A binder for this site on Stage V sporulation protein S, from Chloroflexota, had to cover greasy side chains spread over a helix and the neighboring strands, while accommodating the lysine and arginine charges around them. Burying hydrocarbon is generally favorable, but burying a charge without a partner is costly. All structures and binding outcomes here were estimated by modeling, and none has been checked by experiment.

Target sequence: MNVIKVASHSRPYKVAGAIAGVFREHRRAEIQVIGAGAVNQAVKALIIARSYLLEDGYTPVVIPLFVDIEIHGRVRTAIRFVVLDASDTEAIQHVPLHMELPPEPGTESDGGEEDSSETEENTSSE

Starting 88-residue minibinder: HSDDDDDDDDEDEELDARLIRLVREVMEDQQRVIRRLRRRRGGGGDDDDDDEAAIARFSAFFFDRLYERLAENGFIDDDLDDELAGHH

This is the structural model for those sequences.
């Protein structure tokens, strides 16, 4: 359920343990990265986690997809790696190529903020 | 600066477009295979075992291919061997 976010300074062995733990609990793990440095660490962690899961008797497969993330009004493209067992062919077939933001990307628009009380352009009609 | 704003190196990585394009190429190959297997399912009915084995085989190969493409393009360094094989 929780997405494991990896940064360029993350330690692959620690991330791999988290991946394996989540997979054992849910039979699915998701890892998200932004930027080339984080991809490096995440792929290393996935290789390590694959070994752990193989020892446990699973057949892990890793499926990438893209996620658009809004950060302070800007959209950044992240990569998400979905880890599934190869026997779960229905889940594998339903991994999308691209994941969109929630229907309401405004993390602040839930309050119905109407910031119309501050209109500066309204004064001078030059 | 480094004390307050030590968020991540992720913001310094501005080569996202090239990385995304590389991953996209490999991902499309995998998805093409998966879609092909899905179409076969509409024609028969007794091919589930073949589909499962084919998906597993291609999915395992896909990640190794992704790793190789990333390493060839300089996105993966070689520290992995040192950290994994630290036992002599």
């Amino acid at each position: 359920m929780n997405v494991i976010k990896v940064a360029s300074h993350s330690r692959p062995y620690k991330v791999a343990g988290a991946i394996a733990g989540v997979f054992r609990e849910h039979r699915r793990a998701e890892i998200q990265v932004i930027g080339a440095g984080a991809v490096n660490q995440a792929v290393k962690a996935l290789i390590i986690a694959r070994s752990y899961l193989l020892e446990d008797g699973y057949t892990p497969v890793v499926i990438p997809l893209f996620v658009d993330i809004e950060i302070h009004g800007r959209v950044r493209t992240a990569i998400r790696f979905v880890v599934l067992d190869a026997s779960d062919t229905e889940a594998i077939q339903h991994v999308p190529l691209h994941m969109e933001l929630p229907p309401e990307p405004g993390t602040e628009s839930d309050g119905g903020e109407e910031d119309s009380s501050e209109t500066e352009e309204n004064t001078s009609s030059e | 600066h480094s004390d307050d704003d030590d968020d991540d190196d992720d913001e310094d990585e501005e080569l996202d477009a090239r990385l995304i394009r590389l991953v996209r190429e490999v991902m499309e190959d995998q998805q093409r295979v998966i879609r092909r297997l899905r179409r076969r399912r509409g024609g028969g009915g007794d091919d589930d075992d073949d589909d499962e084995a084919a998906i597993a085989r291609f999915s395992a190969f896909f990640f190794d291919r992704l790793y190789e493409r990333l390493a060839e393009n300089g996105f993966i360094d070689d520290d992995l061997d040192d950290e994994l094989a630290g036992h002599h």

At the start, the binder's first helix lay across the target's Pro64, Phe66 and Ile79, and its second faced the target's Val43, Leu46 and Ile47. A binder loop then passed the target's Asn40 and Lys44 on its way to a third helix. Every replacement below was in the binder, and each mutant was built from and compared with the running best.

The first mutant, D16E with I20K in the first helix, left predicted affinity about level. Glu16 kept the salt bridge to the target's Arg76, and Lys20 lay against the target's Phe66 and Thr77 as isoleucine had, probably using its hydrocarbon stem. The starting design remained the running best.

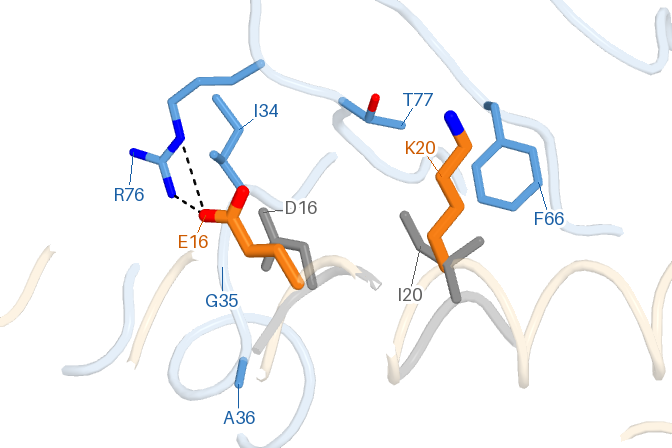
D16E and I20K are shown near the target's Phe66, Arg76 and Thr77, with old side chains gray, new ones orange and target residues blue. These views use one predicted model apiece and draw its polar contacts as dashes; the description keeps to bonds found in a majority of the models.

With F62L in the second helix and E83A in the third, computed binding hardly moved, and neither was kept. Leu62 gave up phenylalanine's contact with the target's Pro64, while Ala83 only grazed the target's Tyr13 and Ile48. A new hydrogen bond from the binder's Gln30 to the backbone of the target's Val62 may have offset the loss.

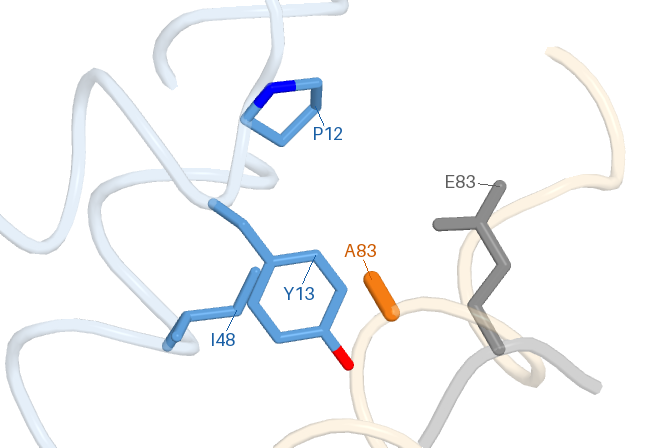
E83A is shown beside the target's Pro12, Tyr13 and Ile48.

D8L, Q31D and D64Y together tied with the running best by the score and were dropped. In the first helix, Leu8 reached the target's Arg74 and Asp31 stayed against the target's Leu97. In the second, Tyr64 exchanged a salt bridge to the target's Arg50 for contact with its Ile47. The binder also shifted, and gains and losses apparently balanced.

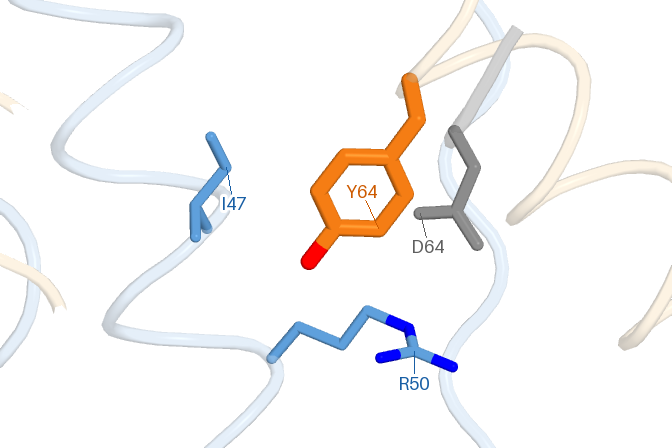
D64Y is shown with the target's Ile47 and Arg50.

Predicted affinity fell sharply with L66M and L70I. These second-helix leucines had only brushed the target, Leu66 at Phe81 and Leu70 at Val39 and Val43. The mutant could not be placed reliably, so contacts offered no explanation. Possibly the leucines supported the binder's own fold.

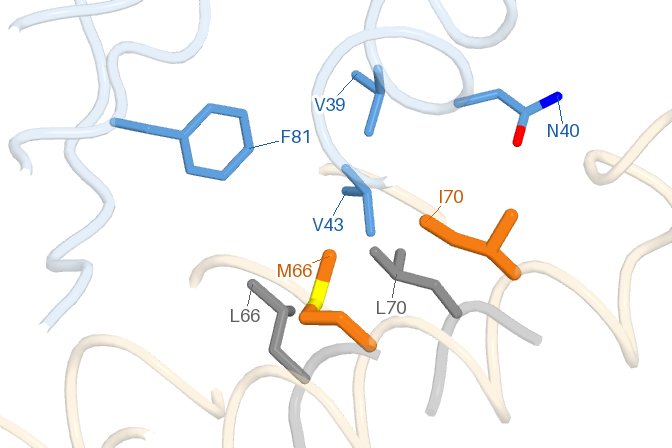
L66M and L70I are shown near the target's Val39, Val43 and Phe81.

The mutant carrying I76V, D77L and E83M underperformed in silico, and its position on the target was uncertain. In the original loop, Ile76 had rested against the target's Asn40 and Val43, while Asp77 hydrogen-bonded to that asparagine and paired with the target's Lys44. Leucine can supply neither polar side-chain interaction, a plausible cost, though the shorter Val76 or the new Met83 could also have contributed.

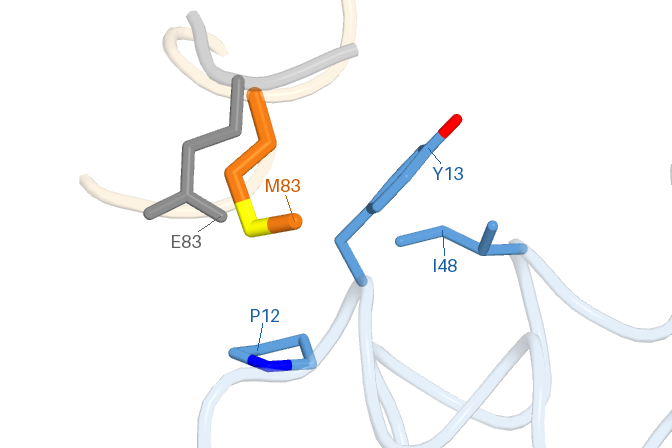
E83M is shown near the target's Pro12, Tyr13 and Ile48.

Computed binding went down with R24K and F75W, again without a dependable model of the complex. The binder's Arg24 had lain against the target's Phe66, and its loop residue Phe75 against the target's Ala36. Losing the flat guanidinium group or enlarging the ring might each have spoiled the fit.

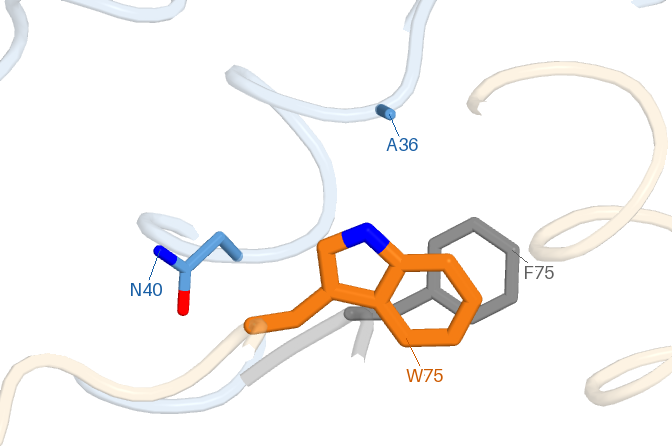
F75W is shown with the target's Ala36 and Asn40.

D10Q and E52L made no appreciable difference to the score and were not retained. Position 10 stayed clear of the target. In the second helix, Leu52 met the target's Thr89 where glutamate had met its Ser87, and the binder's Leu66 and Leu70 settled closer to the target, all without a net predicted benefit.

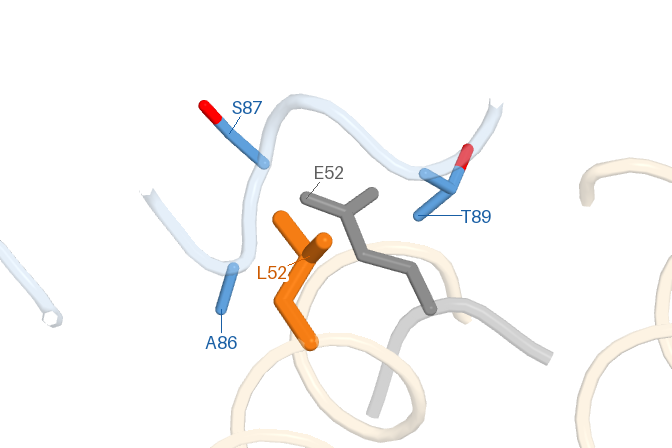
E52L is shown beside the target's Ala86, Ser87 and Thr89.

Predicted affinity rose with L19M, M27V and S59H, and this mutant became the running best. In the first helix, Met19 retained leucine's contacts with the target's Ala36, Val39 and Ile79 and added Gly35. The smaller Val27 kept the target's Pro64 and Phe66 but released Leu65 and Leu97. In the second helix, His59 reached the target's Ile63 as well as Val61. The binder shifted, and its Asp16 gained a hydrogen bond to the backbone of the target's Ala36. Flexible methionine and a larger side chain at 59 may have seated the helices better, but no replacement was tested alone.

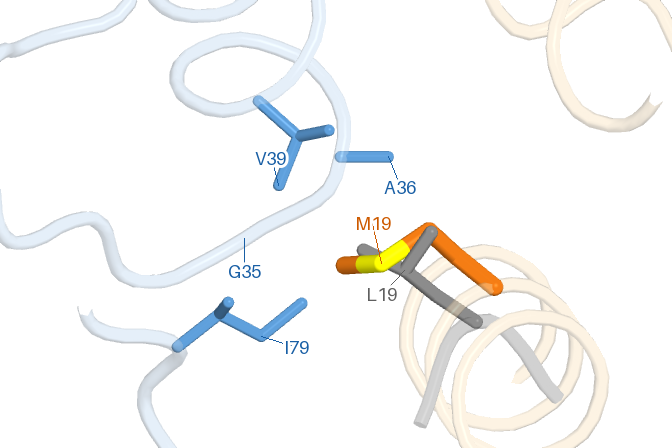
L19M is shown among the target's Gly35, Ala36, Val39 and Ile79.

A56I with L70F proved far inferior by the score and yielded no trustworthy placement. In the second helix, Ala56 had touched the target's Ala86, and Leu70 had skimmed its Val39 and Val43. Crowding was one possibility. Since isoleucine at 70 had also accompanied a large drop, leucine's particular shape may have mattered more than size alone.

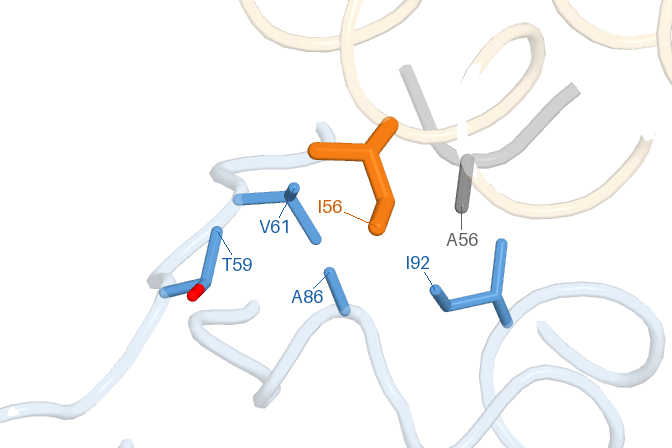
A56I is shown near the target's Val61, Ala86 and Ile92.

The pair E52S and E83I outperformed the running best in silico and took its place. Ser52 kept contact with the target's Thr89 but lost glutamate's hydrogen bond to the target's Gln93. Glu83 had touched only the target's Tyr13, whereas Ile83 nestled against the target's Lys44, Ile47 and Ile48 and hydrogen-bonded to Tyr13 through its backbone. The binder's Asp78 also formed a salt bridge with the target's Lys44. A branched hydrocarbon seemed well suited to this patch, although Ser52 could share the credit. Alanine and methionine at 83 had brought no gain in their own combinations.

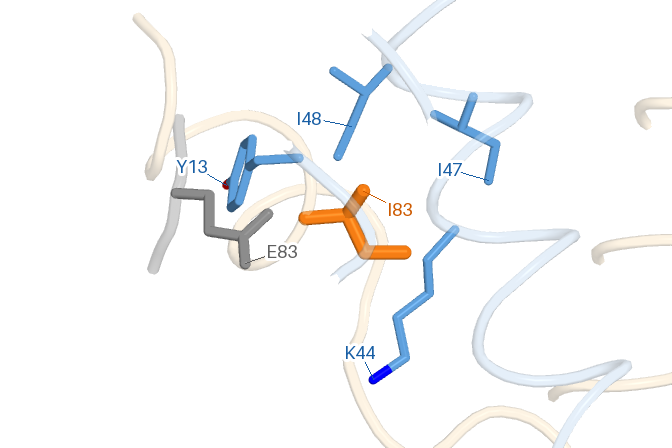
E83I is shown with the target's Tyr13, Lys44, Ile47 and Ile48, the old binder being overlaid on the new pose.

For F63M, F75L and H87N, computed binding went down. Met63, in the second helix, kept the target's Leu46 and Val62 and traded Ile47 for Val43 and Phe81. Leu75 lost the target's Ala36, and Asn87, in the third helix, lost histidine's contacts with the target's Tyr13 and Tyr52. The binder's Met19 and Asp77 also shed interactions. Removing these rings probably reduced the surface that matched the target.

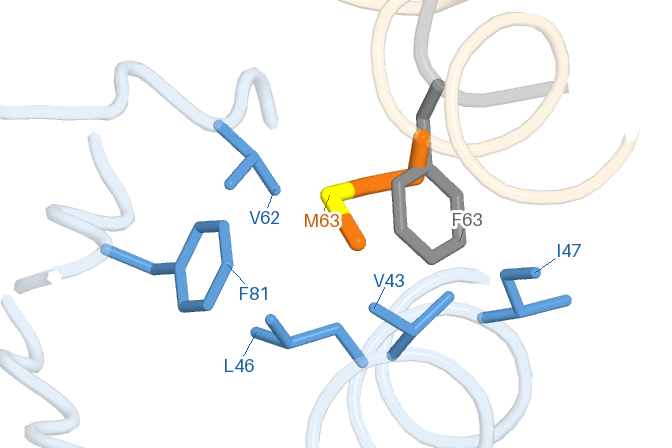
F63M is shown among the target's Val43, Leu46, Ile47, Val62 and Phe81, with the old binder superimposed on the new pose.

The loop mutant D78M with D79E was superior by the score and became the running best. Met78 stayed against the target's Lys44 without the former salt bridge, and position 79 made no lasting contact before or after. Elsewhere, the binder's Phe63 gained the target's Phe81, and Ser52 took over from Ala56 in touching the target's Ala86. Methionine may have suited the lysine's hydrocarbon stem while the binder's Asp77 served its charge, though an indirect effect of Glu79 was possible.

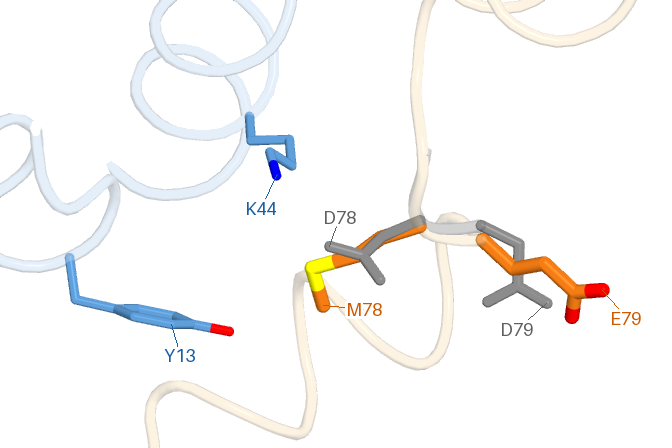
D78M and D79E are shown near the target's Tyr13 and Lys44.

L15Q, Q30S and R38I, all in the first helix, lowered predicted affinity. Position 15 had no persistent partner either way, Ser30 lost a faint contact with the target's Pro64, and Ile38 gained the target's Gln93. The binder's Ser52 and Phe63 lost their recently acquired contacts, suggesting an indirect disturbance of the second helix.

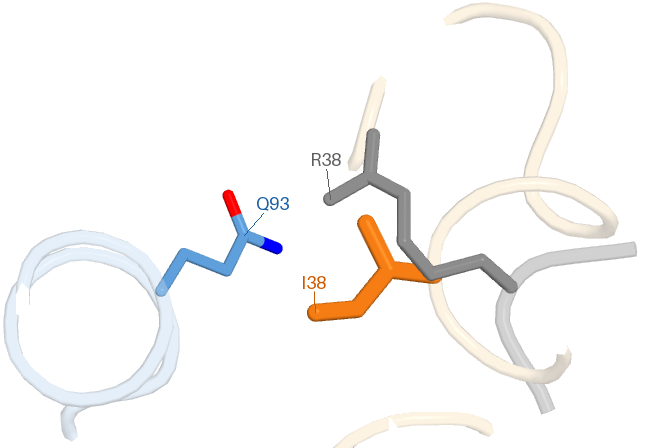
R38I is shown beside the target's Gln93.

Combining L15Q, A17R and F63M sent computed binding steeply down. Neither Gln15 nor Arg17 engaged the target, and Met63 exchanged the target's Phe81 for its Val43. The binder moved, its Arg38 gaining hydrogen bonds to the target's backbone, while Asp16 lost its bond to the target's Ala36 and Met19 left the target's Gly35. Both mutants containing Met63 had declined, hinting that the ring mattered, but so had both containing Gln15.

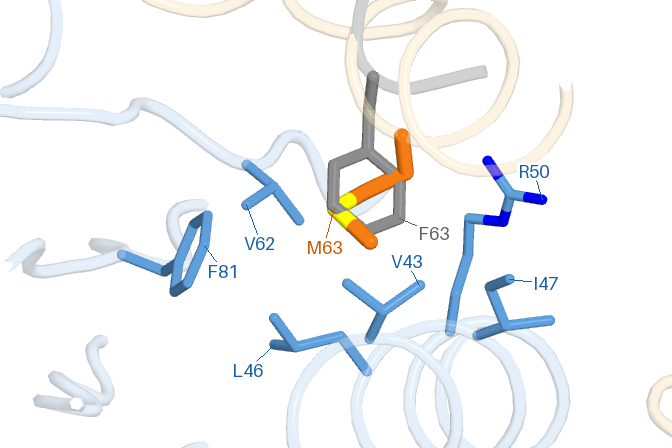
F63M is shown with the target's Val43, Leu46, Val62 and Phe81.

The third-helix mutant L84Y with H87N underperformed in silico. Tyr84 touched the target's Ile47 just as leucine had, so its bulk added no new partner. His87 had contacted the target's Tyr13, Ile48 and Tyr52, but Asn87 merely grazed Tyr13. As before, asparagine seemed a poor substitute for a ring beside these tyrosines.

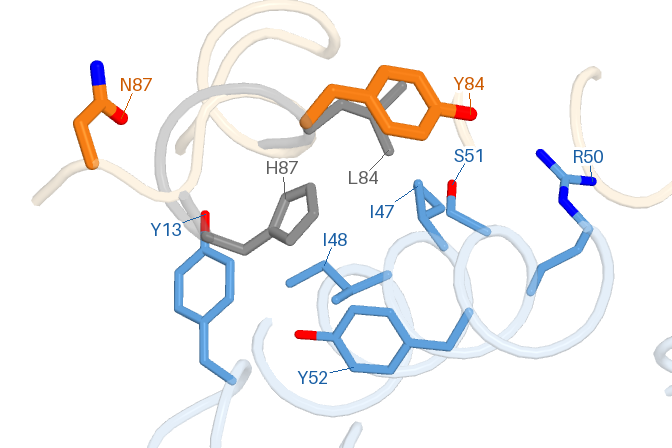
L84Y and H87N are shown with the target's Tyr13, Ile47, Ile48 and Tyr52.

Predicted affinity also fell with D16N and L84Y. Asn16 preserved the contact with the target's Gly35 and the hydrogen bond to its Ala36 backbone, and Tyr84 again met the target's Ile47. These contacts did not explain the decline. Losing a negative charge near the target's Arg76 could have mattered, as could the tyrosine's bulk.

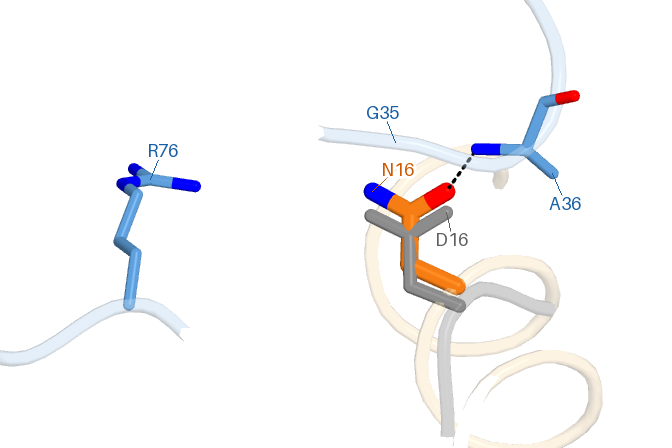
D16N is shown near the target's Gly35, Ala36 and Arg76.

D51F, A56V and F62M in the second helix were inferior by the score. Phe51 gained the target's Gln93, Val56 pressed closer to the target's Ala86, and position 62 stayed disengaged. The binder's Ser52 lost its contact with that alanine. Like isoleucine earlier, valine at 56 may have fitted less comfortably than alanine, since both branch near the backbone and suit helices less well.

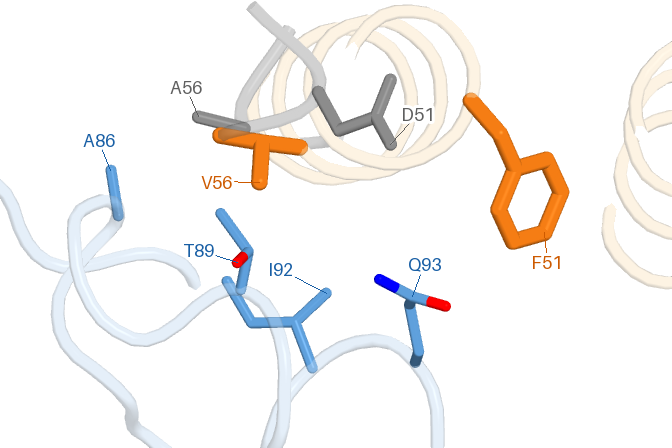
D51F and A56V are shown with the target's Ala86, Thr89 and Gln93, with the old binder laid over the new pose.

With Q30S and D51F, predicted affinity fell a long way. Ser30 now touched the target's Pro64, and Phe51 lay against the target's Thr89 and Ile92. However, the binder shifted, pulling Asp16 and Met19 away from the target's Gly35 and breaking the hydrogen bond to its Ala36 backbone. The new peripheral contacts apparently did not make up for that loss.

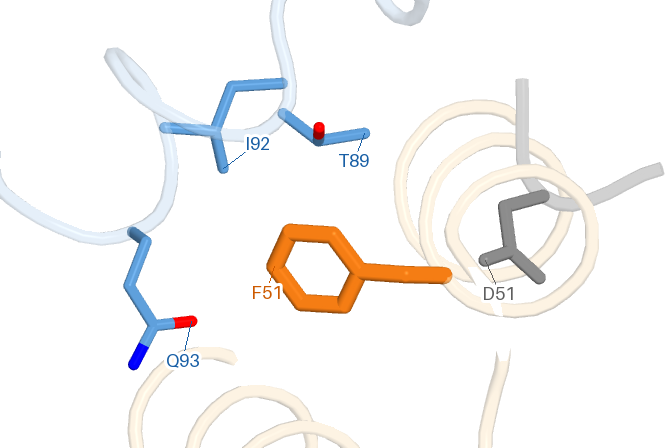
D51F is shown beside the target's Thr89, Ile92 and Gln93.

The best design overall therefore carried L19M, M27V, S59H, E52S, E83I, D78M and D79E. It was far superior to the start by the score, and its interface was modeled with confidence.

Final sequence: HSDDDDDDDDEDEELDARMIRLVREVVEDQQRVIRRLRRRRGGGGDDDDDDSAAIARFHAFFFDRLYERLAENGFIDMELDDILAGHH

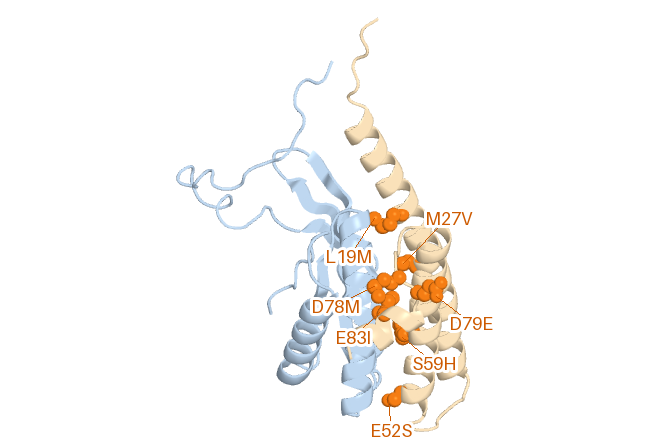
The whole final complex is shown with the target pale blue, the binder pale orange and the side chains that differ from the start as orange spheres.

The predictions favored a broad, mostly nonpolar face, with the caveat that every replacement was judged in company. On the binder's first helix, that meant flexible Met19 at the target's Gly35, Ala36, Val39 and Ile79, and aliphatic Ile20, Val23 and Val27 around the target's Phe66. On the second, it meant small side chains at 52 and 56, His59 over the target's Val61 and Ile63, and aromatic Phe63 and Tyr67 against the target's helix. Further along, the favored design had Phe75 at the target's Ala36, Met78 along its Lys44, branched Ile83 at its Ile47 and Ile48, and the His87 ring beside its Tyr13 and Tyr52. Polar support came from binder aspartates: Asp16 at the target's Ala36 backbone, Asp64 at its Arg50, and Asp77 at its Asn40 and Lys44.

The predictions argued against replacing the binder's Leu70 or Asp77, removing the rings at 63, 75 or 87, and adding bulk at 51, 56, 75 or 84. They also disfavored new peripheral contacts that came with a looser hold on the target's Gly35 and Ala36.